Nanobody substitutions against a bacterial Zn-ribbon OB-fold protein

Target, a bacterial Zn-ribbon domain-containing OB-fold protein: MGSQFLIGLRDKKKIMGMRCPTCNRVYVPARSACKDCFGQLSEWVEVSDKGTLLTYTICNQPNRVQPTALPIVYGIIQLDGADTGFVHMLGEVEPEQLRIGMRVQAVFKEKRDASILDIKYFKPLA

Starting nanobody (VHH), numbered sequentially along the chain: QVQLVESGGGLVQAGGSLRLSCAASGSIADAQLLGWYRQAPGKQRELVAAILLYFGIIYADSVKGRFTLSRDNAKNTVYLQMNSLKPEDTAVYYCNVYDDTLYWGQGTQVTVSS

A model of the two together, with the target as the first chain:
Amino acid sequence: MGSQFLIGLRDKKKIMGMRCPTCNRVYVPARSACKDCFGQLSEWVEVSDKGTLLTYTICNQPNRVQPTALPIVYGIIQLDGADTGFVHMLGEVEPEQLRIGMRVQAVFKEKRDASILDIKYFKPLA
Amino acid sequence: QVQLVESGGGLVQAGGSLRLSCAASGSIADAQLLGWYRQAPGKQRELVAAILLYFGIIYADSVKGRFTLSRDNAKNTVYLQMNSLKPEDTAVYYCNVYDDTLYWGQGTQVTVSS
């Protein structure tokens, strides 16, 4: 299930969600079943790479998944077109500039390998 | 809807250990975040430790090396092993799960006496 999501990041620089045909909820990241009606999800839809920061946490320890300058900011971002939040890192922002509700956009790596880190982070949307 | 039930809190002497458990009423296998926050009287709620779906396990600096977060997906349970406890670890500890909604437990009190 998640591999199609990651391939979309790699090949198209697009963030894909899955829509429930009954409830019309769009899930990001992808999941196999709707949480509301428990139906199997099979429809892929594109969501925006722009969204709204719902909450964040500032972490002062290294991320073992990839080297990142400290502090590392993790956030929950609701992408336009999605009905769920998406956990990822924030970047190009100082901790003092963070506000719940601020607009953000994905920054994609140039070389991508079908990893969640094909999105480097989300940055403030000017 | 996921319900979270914490257990394992209590009173312990400094230098002691506790193991917190958080049992979820539904699957946690796809959760984007599983972890623990704590809140001491008069302080803001702070992250203690979390398993992030794509980013591994993160710990607050104040607990690194002393606390260990783990999960058992078959039991839908998250554990926090707390070793070398200090009086400043005294707080209400809240289990937290995020997949499409933030779920919080009711909290379990941990008190570390000197």

Every structure and binding outcome here comes from computation, and none has been measured.

1. The first mutant is Y54W, in CDR2 of the binder, where the tyrosine rests against target I116. It is predicted to bind better than the starting design. The tryptophan keeps I116 and also reaches target M1, P29 and F86, so the larger ring probably covers more of this nonpolar patch. Binder D99 loses its packing against target K35. Y54W enters the parent sequence.

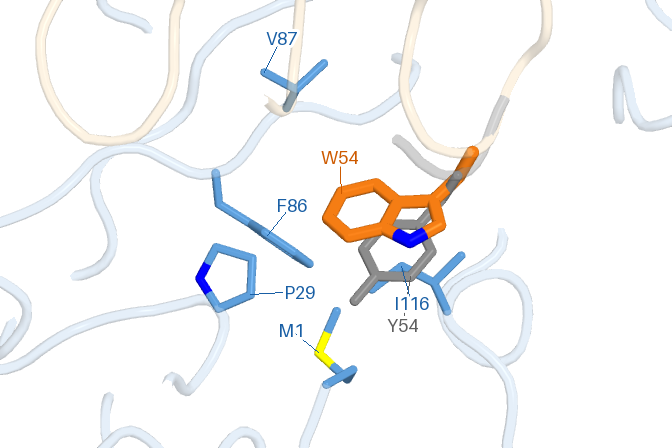
Y54W with target M1, P29, F86, V87 and I116, with the old side chain in gray, the new one in orange and target residues in blue. In every panel, a dashed line is a polar contact in that particular model; the text follows the consensus of the predictions, so the two can differ.

2. Y98R replaces a CDR3 tyrosine that lies against target I76, G85 and V87 and hydrogen bonds to the G85 backbone. Predicted affinity decreases. The arginine retains only I76, although binder D99 regains its packing with target K35. A flexible, charged chain seems a poor substitute for a ring that both covers nonpolar surface and bonds to the backbone. Y98 stays.

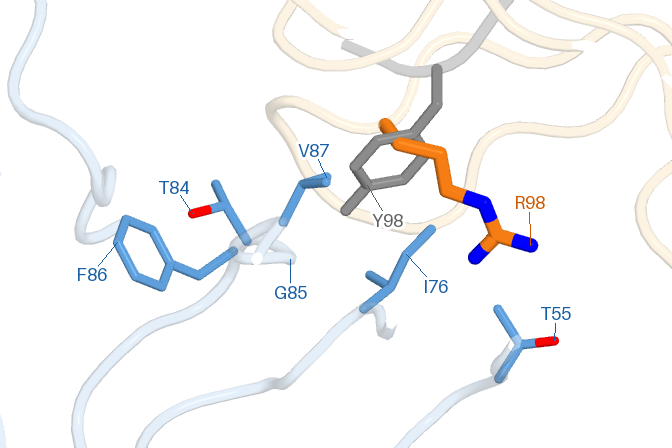
Y98R with target I76, G85, V87 and nearby residues.

3. F55Y adds a hydroxyl to a CDR2 ring that contacts target Y74, V87, H88, M89 and L117. Computed binding goes down. The tyrosine gives up V87, picks up V65 and hydrogen bonds to H88. That bond may not repay the cost of placing a polar group in largely hydrophobic surroundings. The parent sequence keeps F55.

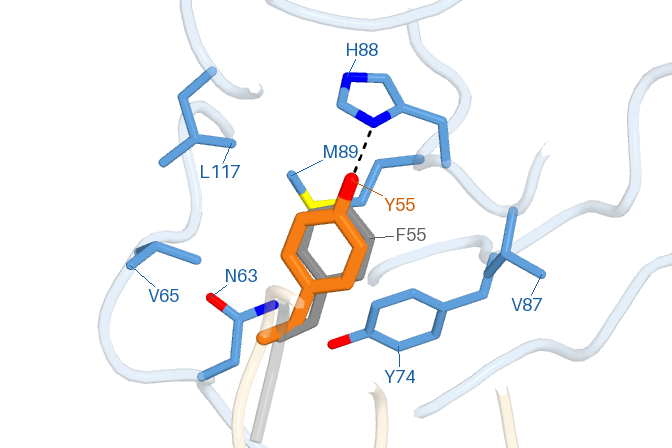
F55Y with target V65, Y74, V87, H88, M89 and L117.

4. This mutant combines I57F in CDR2 with Y98R. Binder I57 hydrogen bonds through its backbone to target Q61, while Y98 engages target I76, G85 and V87. The pair is computed to be unfavorable and is dropped. F57 preserves the backbone bond, but R98 makes no lasting contact with the target. Since Y98R alone also lowers predicted affinity, it could account for the result, and the effect of I57F remains unknown.

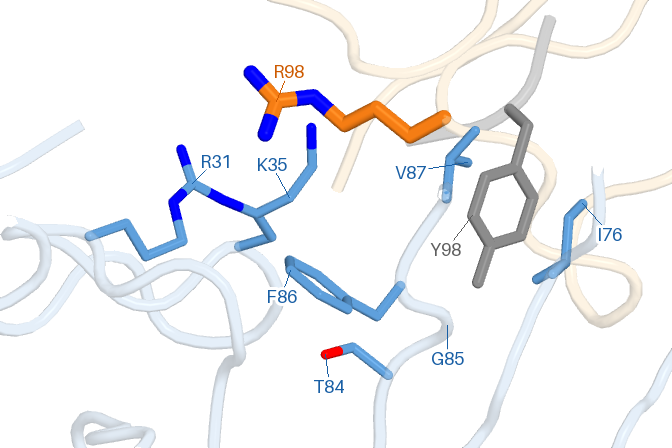
The Y98R substitution of this mutant, with target I76, G85, V87 and nearby residues.

5. L52F changes a CDR2 leucine that touches target Y74. The substitution is predicted to be tolerated, with binding about the same. The phenylalanine holds Y74 and extends to V87, while the backbone hydrogen bond from binder I57 to target Q61 disappears. The gain and the loss may offset each other. L52 is retained.

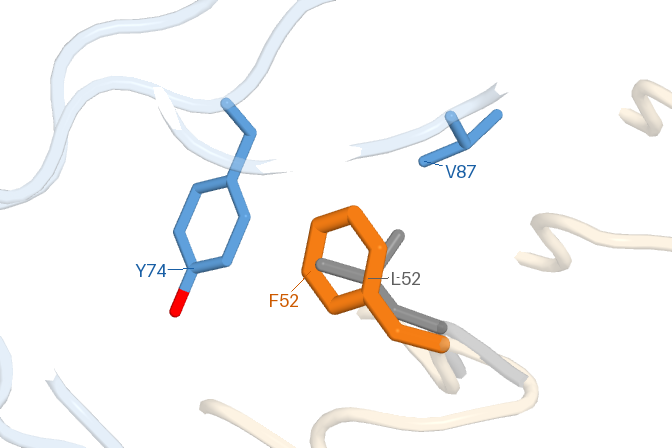
L52F with target Y74 and V87.

6. L102Y alters a CDR3 leucine that has no persistent contact with the target. Predicted affinity increases. The tyrosine reaches target I76, a strand residue that binder Y98 also touches. The longer, flat side chain probably buries hydrophobic surface that the leucine leaves uncovered. The parent sequence now carries Y54W and L102Y.

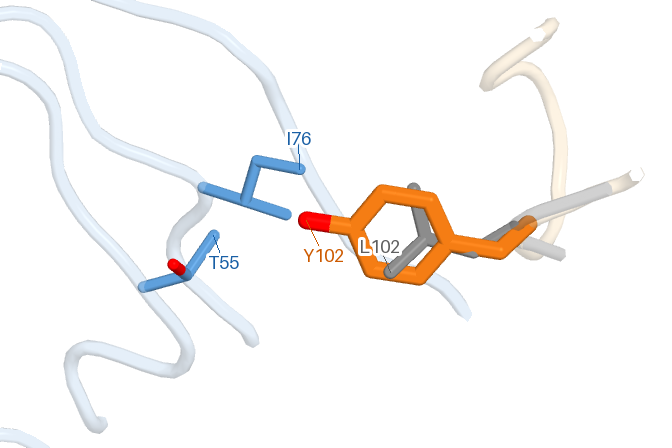
L102Y with target T55 and I76.

7. Y98L and T101R are made together in CDR3. Y98 contacts target I76, G85 and V87 and bonds to the G85 backbone, whereas T101 does not consistently touch the target. Computed binding is essentially unchanged, and neither substitution is kept. L98 touches only I76. R101 forms a salt bridge with target D36 and lies against target R25, despite their like charges. Binder L47 gains target T57 and binder D100 bonds to the R25 backbone, while the F55 contact with target L117 and the D100 contact with target T84 are lost. Gains around position 101 may balance losses at 98.

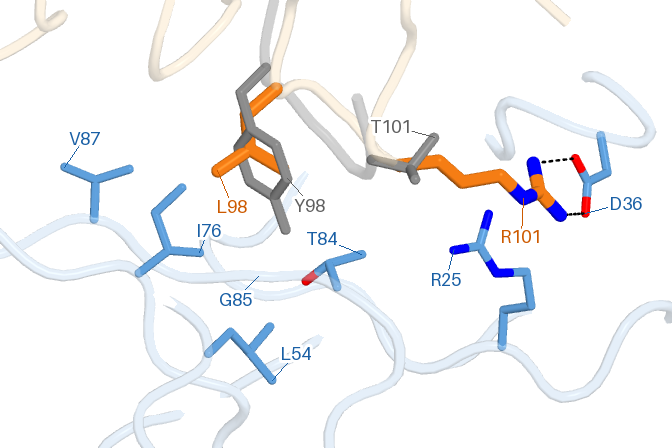
Y98L and T101R with target R25, D36, I76, G85 and V87.

8. The next mutant pairs F55I in CDR2 with Y103R in CDR3. F55 sits against target Y74, H88, M89 and L117, and Y103 only grazes target K35. It is predicted to bind worse. I55 keeps just H88 and L117, R103 has no stable partner, and the nanobody settles into a different position. Binder L33 and Y37 gain contacts with target Y74, and Y37 with T57, but W54, Y59 and D100 lose theirs with target F86, Q61 and Y27, respectively. Loss of the ring at 55 is a plausible cause, though this mutant cannot separate the two substitutions. Both are discarded.

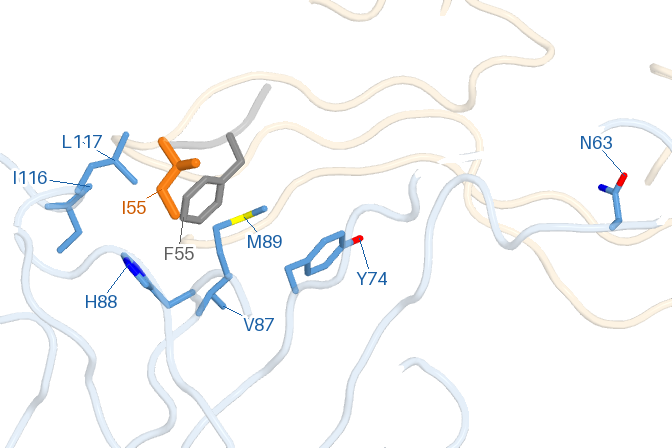
The F55I substitution of this mutant, with target Y74, H88, M89 and L117.

9. Y98L is now made alone, removing the tyrosine that contacts target I76, G85 and V87 and hydrogen bonds to G85. Predicted affinity decreases sharply, so Y98 stays. The leucine touches the same residues but cannot make the side-chain hydrogen bond. Binder F55 also loses target L117, and new contacts from binder L47 to target T57 and between the D100 and G85 backbones do not appear to compensate. Nonpolar contact alone seems insufficient at 98. Mutant 7 differs only by T101R, which suggests that the arginine makes up for a substantial loss there.

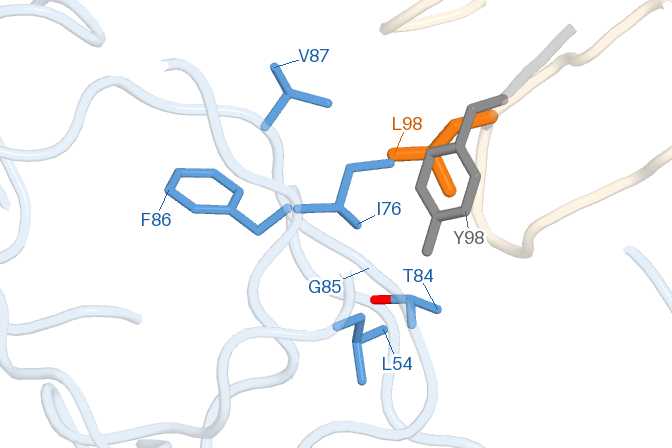
Y98L with target I76, G85, V87 and nearby residues.

10. A31L in CDR1 is combined with T101R in CDR3. Neither original residue has a sustained contact with the target. The combination is predicted to be advantageous. L31 merely brushes target K35, while R101 again forms a salt bridge with target D36, close to the positive R25. The salt bridge is the likelier source of the gain, in line with mutants 7 and 9, but a contribution from A31L cannot be excluded. Both substitutions join the parent sequence.

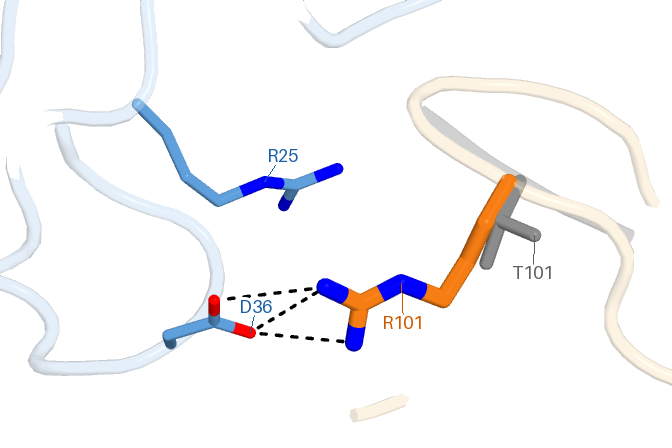
The T101R substitution of this mutant, with target R25 and D36.

11. F55I is made by itself, replacing the ring that contacts target Y74, H88, M89 and L117. Computed binding goes down steeply. As in mutant 8, the isoleucine holds only H88 and L117 and the nanobody moves on the target. Binder L33 and Y37 gain target Y74 and T57, while W54, Y59 and D100 lose target M1, Q61 and Y27. A branched aliphatic side chain apparently cannot span the site as the ring does, and the disturbance extends into CDR3. The parent sequence is unchanged.

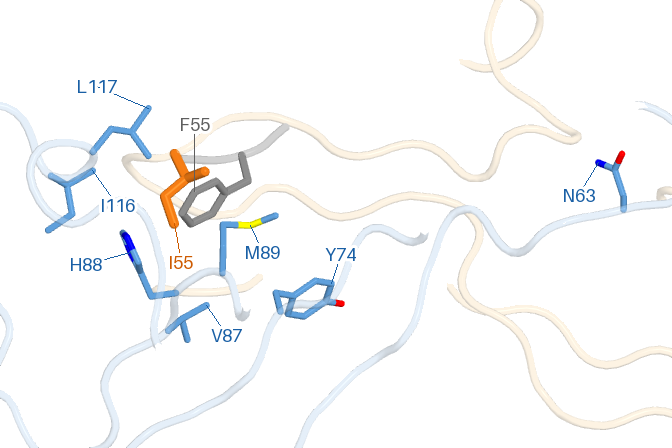
F55I with target Y74, H88, M89 and L117.

12. F55S puts a small polar residue in place of the same phenylalanine, the partner of target Y74, H88, M89 and L117. This mutant is predicted to bind far worse and is set aside. The serine makes no lasting target contact. Binder L33 and W54 now touch target Y74, and W54 bonds to the V87 backbone, but W54 leaves M1 and binder D61 loses its hydrogen bond to target N60. Neighboring residues seem to fill in for the missing ring only partly, and at a cost elsewhere.

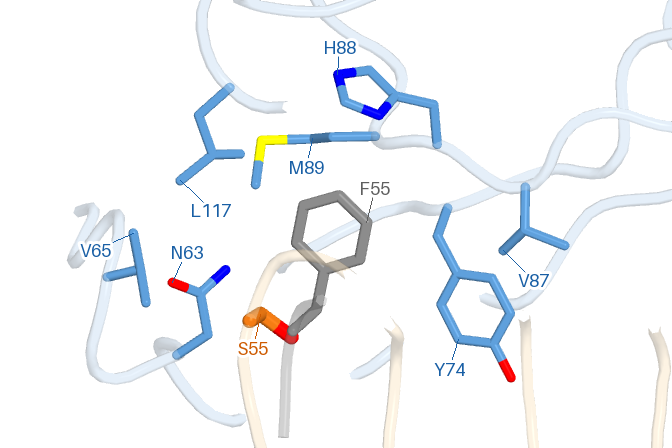
F55S with target Y74, V87, H88, M89 and L117.

13. Y102W enlarges the CDR3 aromatic residue that rests on target I76. Predicted affinity stays about level. The tryptophan also contacts I76 and finds no further partner, so either ring seems adequate to cover this spot. Y102 remains in the parent sequence.

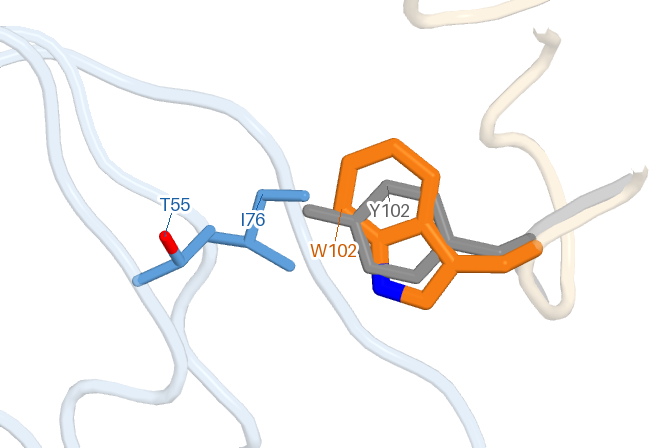
Y102W with target T55 and I76.

14. D100N neutralizes a CDR3 aspartate that forms a salt bridge with target R25, lies against Y27, K35 and T84, and is near the like-charged D36. The substitution is computed to be unfavorable. The asparagine keeps Y27, K35 and T84 but loses the salt bridge. Because its shape is so similar, the result points to charge: attraction to R25 probably outweighs any repulsion from D36. D100 is kept.

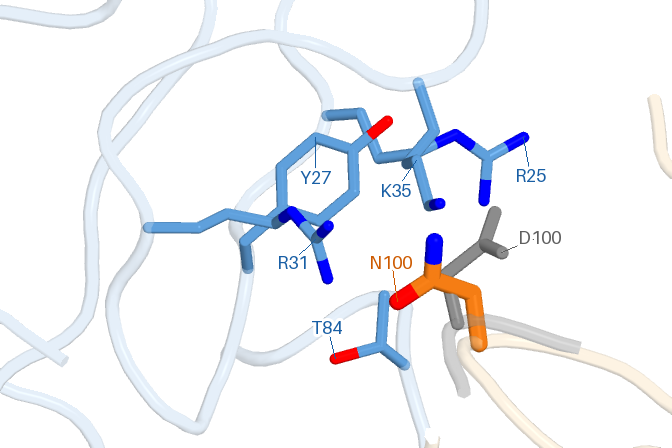
D100N with target R25, Y27, R31, K35 and T84.

15. D100Q places a longer neutral side chain at this position, where the aspartate pairs with target R25 and touches Y27, K35 and T84. Computed binding goes down. The glutamine contacts Y27 and T84 but has neither the salt bridge nor the K35 contact. Both amides thus suggest that this basic patch prefers a negative charge, and the aspartate stays.

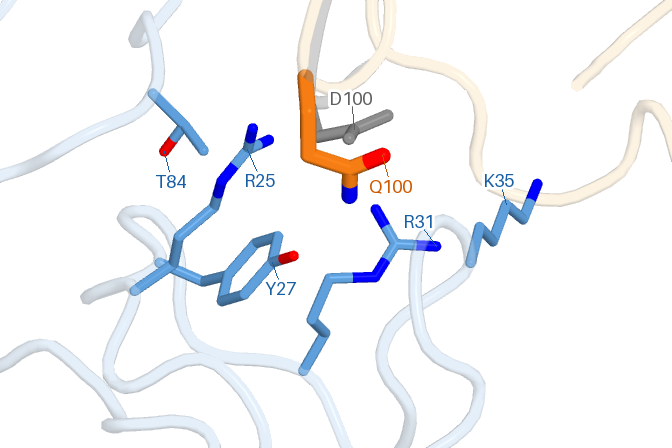
D100Q with target R25, Y27, R31, K35 and T84.

16. F55G removes the CDR2 side chain that lies against target Y74, H88, M89 and L117. It is predicted to be damaging and is not carried forward. The glycine has no persistent contact. Binder W54 takes over H88 and M89 but leaves M1, and L33 reaches Y74. The hydrogen bonds from binder Y59 and D61 to target Q61 and N60 are lost. The tryptophan may partly fill the vacancy, but the contacts do not clearly explain why glycine costs less than isoleucine or serine.

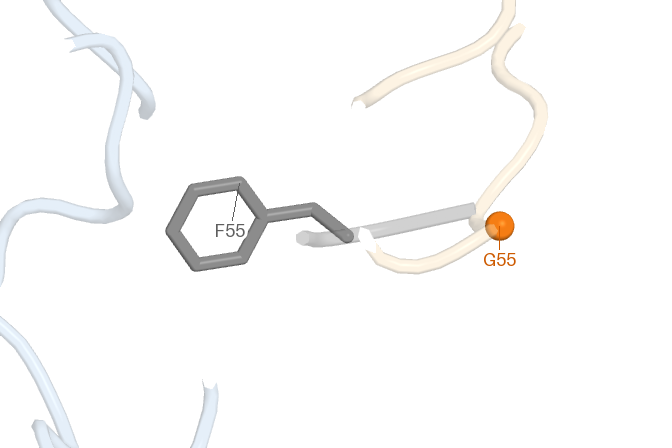
F55G, with the previous binder superimposed on the new pose and no target residue near enough to be drawn.

17. F55K introduces a positive charge where the phenylalanine meets target Y74, H88, M89 and L117. Predicted affinity decreases greatly. The lysine finds no stable partner, probably because this mostly nonpolar site offers nothing to balance its charge. Binder L33 gains target Y74 and Y37 hydrogen bonds to T57 and Y74, while W54 again loses M1. F55 is retained.

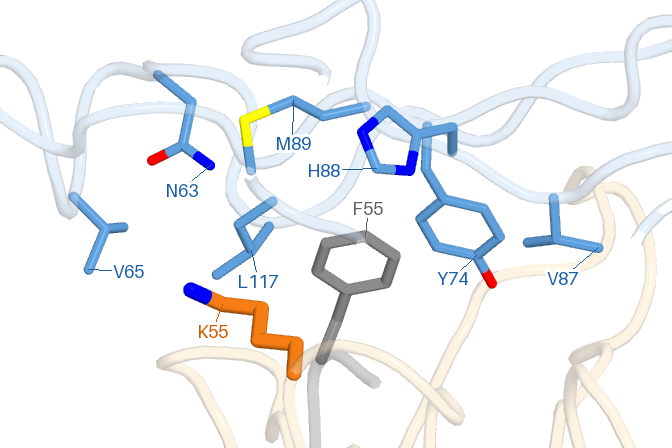
F55K with target Y74, V87, H88, M89 and L117.

The best design overall is mutant 10, which carries A31L, Y54W, T101R and L102Y. It is predicted to bind far better than the starting nanobody, and its interface is modelled with confidence.

Final sequence: QVQLVESGGGLVQAGGSLRLSCAASGSIADLQLLGWYRQAPGKQRELVAAILLWFGIIYADSVKGRFTLSRDNAKNTVYLQMNSLKPEDTAVYYCNVYDDRYYWGQGTQVTVSS

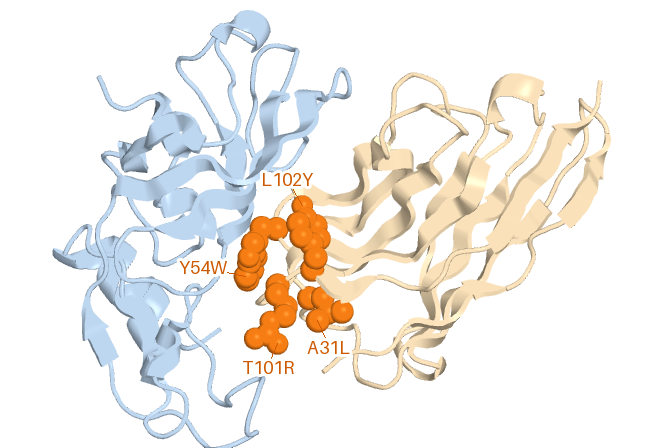
The final complex, with the target in pale blue, the binder in pale orange and side chains that differ from the start as orange spheres.

Against this target, the predictions favor aromatic side chains on the nonpolar surfaces. In CDR2, phenylalanine at 55 spans target Y74, H88, M89 and L117 and outperforms every replacement tried, even tyrosine. Beside it, tryptophan is preferred to tyrosine at 54, where it reaches target M1 and I116 in the final model. In CDR3, position 98 favors tyrosine, which covers target I76 and hydrogen bonds to the G85 backbone. Position 102 accepts tyrosine or tryptophan against I76, and CDR2 position 52 accepts leucine or phenylalanine against Y74.

At the charged patch, the predictions favor complementary pairs: aspartate at 100 for target R25, and probably arginine at 101 for target D36. The value of leucine at 31 is unresolved. Other modelled contacts are never varied, so their importance is untested. They include the salt bridges from binder D99 to target R31 and K35, and the hydrogen bonds from binder Q32 to the target backbone at G85 and V87.

The substitutions to avoid, on these predictions, are small, aliphatic, polar or charged residues at 55, leucine or arginine at 98, and neutral amides at 100. Extra ring size is computed to help at 54, where it reaches new nonpolar surface without costing a hydrogen bond, but brings no clear gain at 52 or beyond tyrosine at 102.